The target was the IRS-type PTB domain of human Dok-7.

Target sequence: RYALGEVHRFHVTVAPGTKLESGPATLHLCNDVLVLARDIPPAVTGQWKLSDLRRYGAVPSGFIFEGGTRCGYWAGVFFLSSAEGEQISFLFDCIVRGISPTKGPF

Starting nanobody (VHH), numbered sequentially along the chain: QLQLVESGGGLVQAGGSLRLSCTASGRARAMGWFRQGPGKEREFVASIRLSDGSTYYADSVKGRFTISRDNAKNTLYLQMNSLKSEDTAVYYCAKSNVYYRDAPDDDSLFYAVWGKGTRVTVSS

Predicted starting complex, target first:
Amino acid sequence: RYALGEVHRFHVTVAPGTKLESGPATLHLCNDVLVLARDIPPAVTGQWKLSDLRRYGAVPSGFIFEGGTRCGYWAGVFFLSSAEGEQISFLFDCIVRGISPTKGPF
Amino acid sequence: QLQLVESGGGLVQAGGSLRLSCTASGRARAMGWFRQGPGKEREFVASIRLSDGSTYYADSVKGRFTISRDNAKNTLYLQMNSLKSEDTAVYYCAKSNVYYRDAPDDDSLFYAVWGKGTRVTVSS
């Protein structure tokens, strides 16, 4: 009925200056889990639950989000450079509302 | 980039009032006012969420300032009463397409579109 296990991927660039490893990366979103993985060599470099994010959204050069205290080590503000910031934001909104971006409401 | 146009700034005596306006076009999830005083960093003043009209204020302005919006005119207002010399600053209107769960709308990093500012000077 809803897209369990559906994975959405976006190519992004992580800026230096945070605890995230900078450079080319892929943002994976599956259900309510957000995973950031560097492209070369492939490895997970950060993960969050969407329910633990305090705020998120598109900005002119990409996508910004903040993990709250429930994120533990991954608390803080993070910025991903991308041309797809609005698409990422739309997907986050769908998941927060329980709506599949391809199949409609849960 | 969409532009925001602030107006209503000026010189006012301490204890007086001013009303700032900001005309905005395009979509927003939140709008807010920030200010930058002489030699200071820009600081949050007030915000309003457009989905439900909820408001948030910096502690330094609570009870004195009121943020509001006229949807028909696409205009954001800041009513400033009981002005103090500490309120002297350039006031900026800003808008955000960020989703806010339970967090306040007080971080300028989450605001994408900014006006040029309007100057408010409070004299003693």

All structures and outcomes below were predicted by a model, and none was measured in an experiment.

## Variant 1: A103->D

The binder mutation A103->D ranked about the same as the starting design. The model could not place either nanobody reliably on the target, so there were no contacts by which to judge the added negative charge. The starting design remained the template, the best design so far and the base for the next mutation.

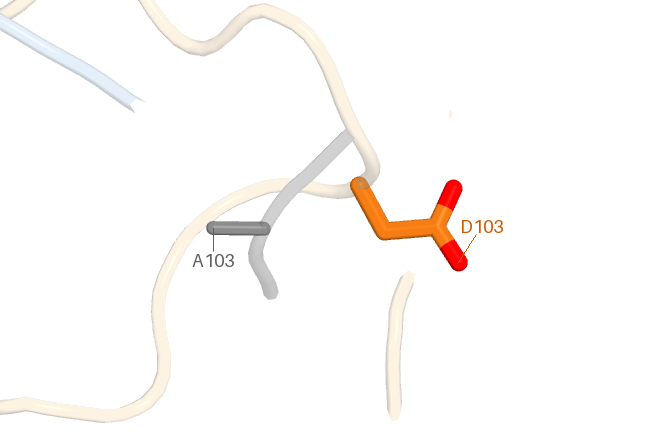
A103->D with the old binder laid onto the new pose, the old side chain gray and the new one orange; target residues, otherwise blue, are too distant to be drawn. These views use one predicted model apiece and draw its polar contacts as dashes; the text follows the consensus of the predictions, so the two can differ.

## Variant 2: Y99->I

Y99->I ranked worse and was dropped. It exchanged an aromatic ring for a smaller, beta-branched side chain, but neither design had a dependable binding mode to explain the loss.

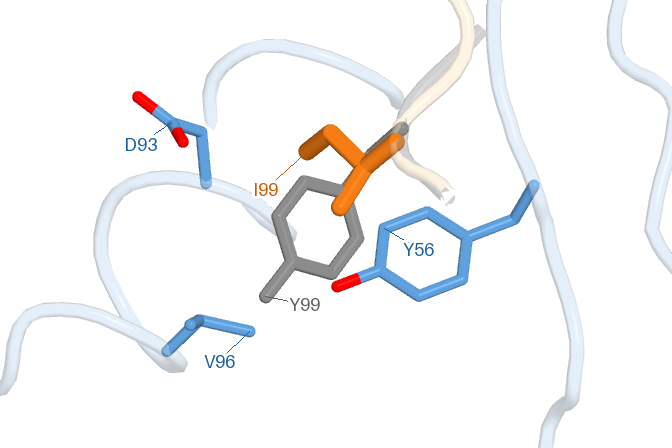
Y99->I with target residues Y56, D93 and V96.

## Variant 3: N97->M

N97->M was expected to help slightly, and the variant became the template. The model now settled on a placement for the nanobody, although M97 made no consistent contact with the target. Any benefit of replacing a polar amide with a flexible, nonpolar side chain may therefore have been indirect.

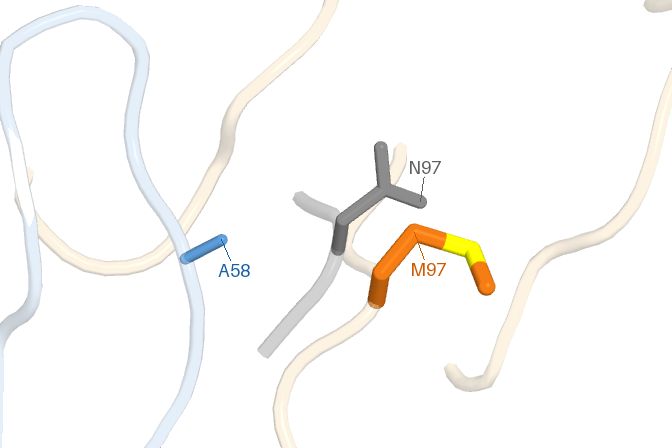
N97->M with target residue A58.

## Variant 4: R101->F/P104->G/A112->S

With R101->F/P104->G/A112->S, predicted binding was essentially unchanged. Binder R101 had rested against target S51 and R54 and hydrogen-bonded to the backbone of L53. F101 lost that bond and lay against target L53, R54, Y56 and V96, while keeping the main-chain hydrogen bond with R54.

Binder G104 retained proline's backbone hydrogen bond to target R55. S112 sat against target P60, where alanine had only grazed A58 and P60, and binder F110 gained contact with target F65. Gains and losses may have cancelled, but the combined result could not separate them. None of these mutations was kept.

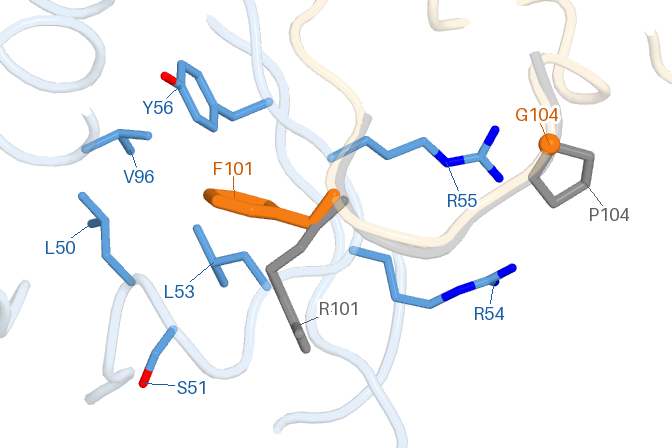
R101->F and P104->G with target residues including S51, L53, R54, R55, Y56 and V96.

## Variant 5: R29->H/Y100->D/F110->M

R29->H/Y100->D/F110->M ranked about level with the template, which stayed in place. In the template, binder R29 formed a salt bridge with D93 on a target helix, Y100 leaned on target R55, and F110 covered target R55, I64 and V77. The variant gave up an arginine and two large aromatic side chains and could no longer be placed with confidence. The contacts did not explain why its rank held.

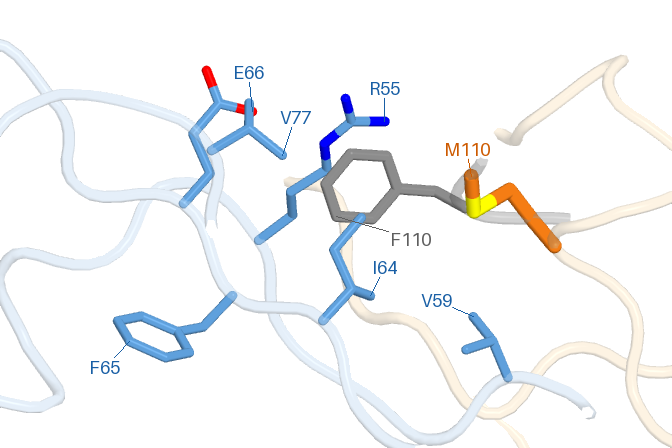
F110->M with target residues R55, V59, I64, F65, E66 and V77.

## Variant 6: R101->L

By the model, R101->L probably made binding less likely, and it was set aside. No reliable placement remained to preserve the arginine's contacts with target S51, L53 and R54. Leucine is shorter and cannot form side-chain hydrogen bonds. Since phenylalanine had been tolerated here alongside other mutations, reach or shape seemed a likelier cause than lost charge alone.

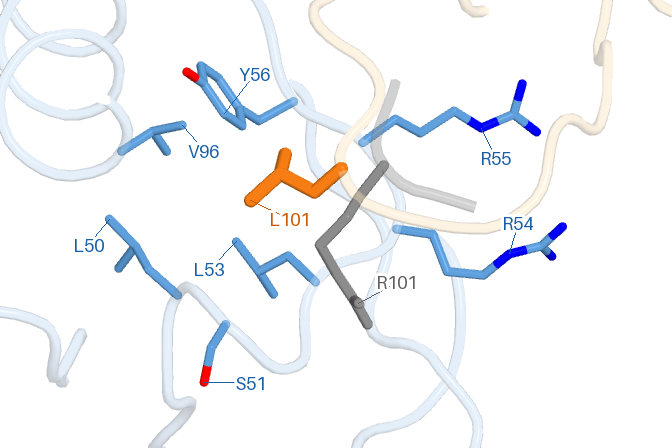
R101->L with target residues including L50, S51, L53 and R54.

## Variant 7: D102->Y

D102->Y made little difference to the ranking and was not carried forward. Binder D102 had formed a salt bridge with target R54. Y102 instead lay against R54, paired with its main chain, and hydrogen-bonded to the backbone of target D52. These contacts may have roughly compensated for the lost charge pair.

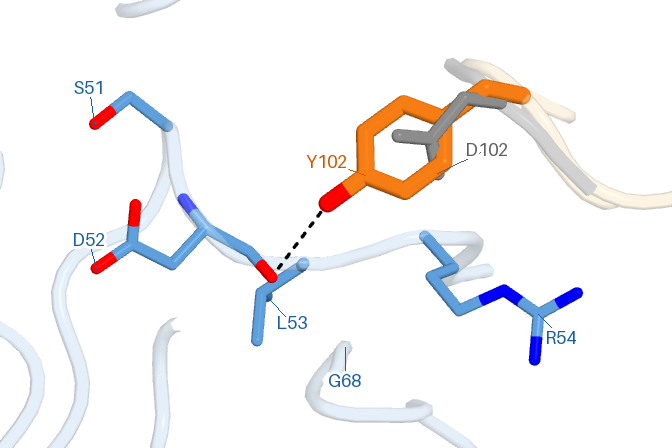
D102->Y with target residues S51, D52, L53, R54 and G68.

## Variant 8: Y100->F/D105->G/D107->N

Predicted binding was far stronger with Y100->F/D105->G/D107->N, and all three mutations entered the template. The contacts changed little. Binder F100 lay against target R55 as tyrosine had, position 105 still lacked a stable partner, and N107 brushed target R55 and V77 where aspartate had brushed only R55. Binder D102 even lost its salt bridge with target R54.

These contacts did not account for so large a gain. Removing two negative charges from an acidic loop and adding a flexible glycine may have helped it adopt a suitable shape, but no single mutation could be credited.

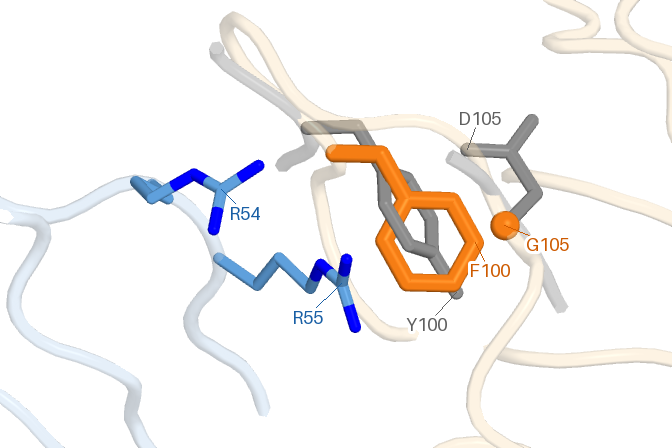
Y100->F and D105->G with target residues R54 and R55.

## Variant 9: R101->K

R101->K was expected neither to help nor to hurt, so arginine stayed. Binder R101 had touched target S51 and hydrogen-bonded to the backbones of L50 and L53. K101 bonded to the backbone of S51 instead and kept the main-chain pairing with R54. Either long, positively charged side chain appeared to suit the backbone carbonyls around this short target helix.

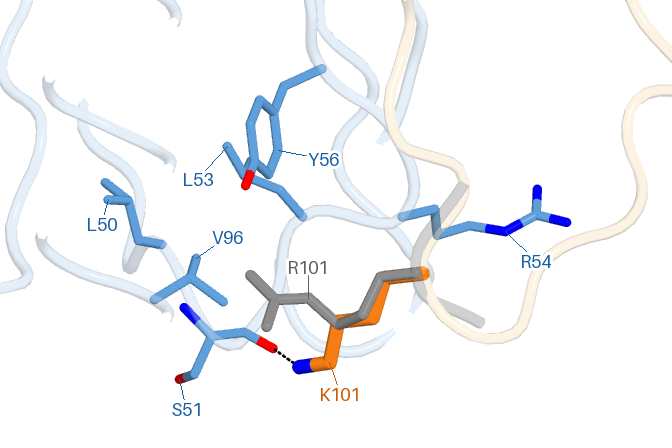
R101->K with target residues L50, S51, L53, R54, Y56 and V96.

## Variant 10: P104->G

On its own, P104->G ranked better and was adopted. Both residues made a backbone hydrogen bond to target R55, so no new contact explained the gain. Glycine may have relieved a constraint imposed by the proline ring. Variant 4 had included this mutation without a net gain, suggesting that its companions had masked the effect or that the benefit depended on the newer loop sequence.

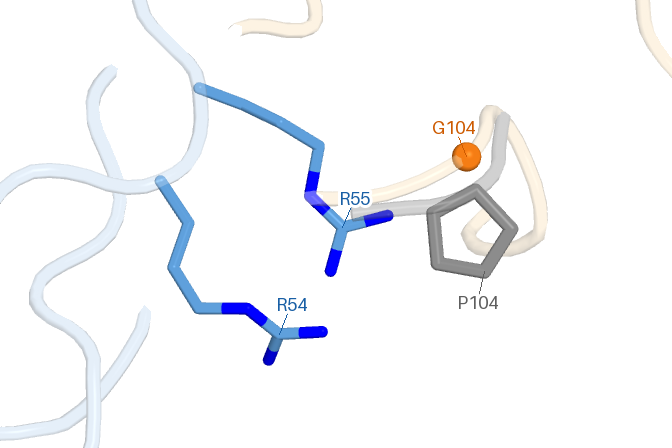
P104->G with target residues R54 and R55.

## Variant 11: M97->N

The reversion M97->N slightly weakened predicted binding, and methionine was retained. Both side chains only skimmed target G57 and A58, and binder F110 gained contacts with target F65 and E66 despite the lower rank. The small preference for methionine agreed with variant 3, although the contacts again left it unexplained.

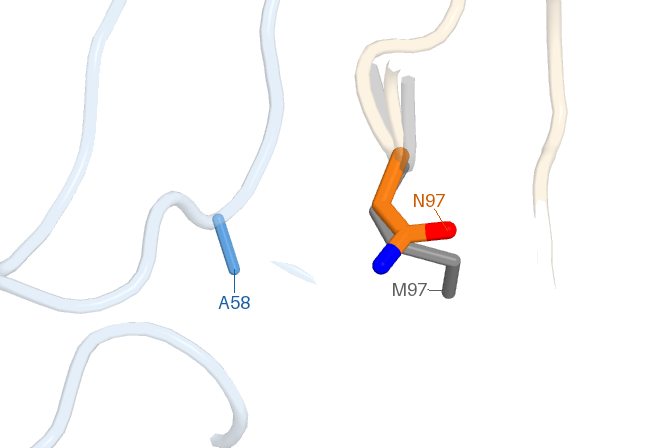
M97->N with target residue A58.

## Variant 12: R101->E/A103->Q/L109->W

R101->E/A103->Q/L109->W ranked far worse and was discarded. In the template, binder R101 hydrogen-bonded to the backbone of target S51, A103 nestled against target R54 and R55, and L109 lightly touched target I64. The variant had no dependable binding mode. Glutamate cannot donate a side-chain hydrogen bond to a carbonyl, and the larger glutamine and tryptophan may have crowded the interface. Any of the three could have contributed.

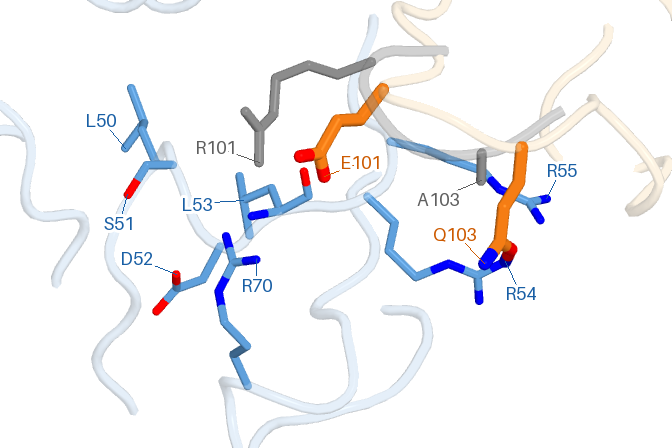
R101->E and A103->Q with target residues including S51, D52, R54, R55 and R70.

## Variant 13: L109->I

L109->I made the nanobody more likely to bind, by the model, and joined the template. Where leucine had made only glancing contact, binder I109 fitted against I64 on a target strand. Neighboring binder F110 also gained contact with target E66. The two aliphatic residues are the same size, so the gain plausibly came from a branching pattern better matched to this nonpolar spot.

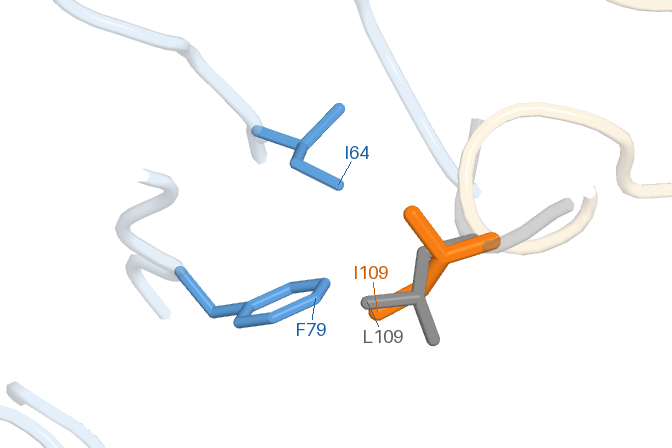
L109->I with target residues I64 and F79.

## Variant 14: Y99->V

Y99->V was expected to hurt greatly, and the template kept tyrosine. Binder Y99 had both rested against target Y56 and shared a main-chain hydrogen bond with it. With valine, the model found no convincing placement. Together with variant 2, this suggested that smaller, beta-branched side chains could not replace the ring, which may have steadied the backbone pairing.

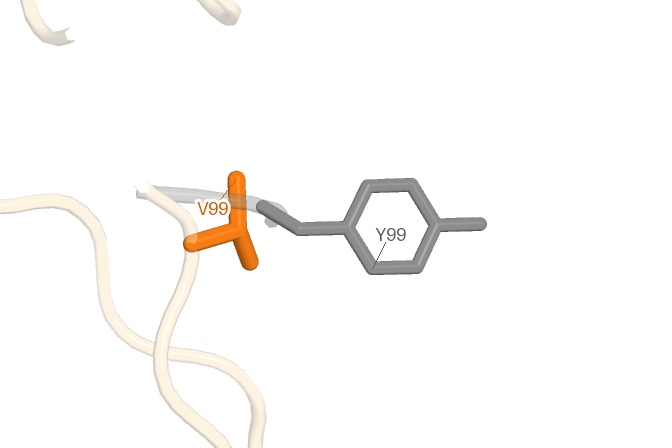
Y99->V with the old binder laid onto the new pose and no target residue near enough to be drawn.

## Final design and target preferences

The best design was variant 13, carrying N97->M/Y100->F/P104->G/D105->G/D107->N/L109->I. It ranked far better than the start, and its interface was predicted with moderate confidence.

Final sequence: QLQLVESGGGLVQAGGSLRLSCTASGRARAMGWFRQGPGKEREFVASIRLSDGSTYYADSVKGRFTISRDNAKNTLYLQMNSLKSEDTAVYYCAKSMVYFRDAGGDNSIFYAVWGKGTRVTVSS

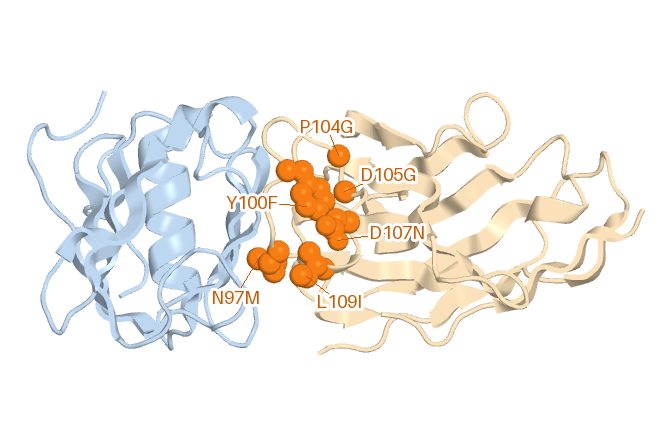
The whole final complex, with the target pale blue, the binder pale orange and side chains that differ from the start as orange spheres.

The predictions favored a binder loop running along the target's R54 to A58 strand, with main-chain bonds from binder Y99 to target Y56 and from binder R101 and D102 to target R54. Target R55 was the hub: binder V98, F100, A103 and F110 packed around it, G104 hydrogen-bonded to it, and D106 supplied a salt bridge. Binder I109 and F110 covered target I64, with F110 extending to E66 and V77. Binder A112 met target P60, and binder R29 paired with target D93.

On the binder, the model preferred aromatic tyrosine at 99, a long hydrogen-bond donor such as arginine or lysine at 101, glycine at 104, isoleucine at 109 and, slightly, methionine at 97. F100, G105 and N107 were favored as a group, while a salt bridge from 102 appeared dispensable. The predictions argued against small branched residues at 99, probably leucine at 101, and the combination of E101, Q103 and W109.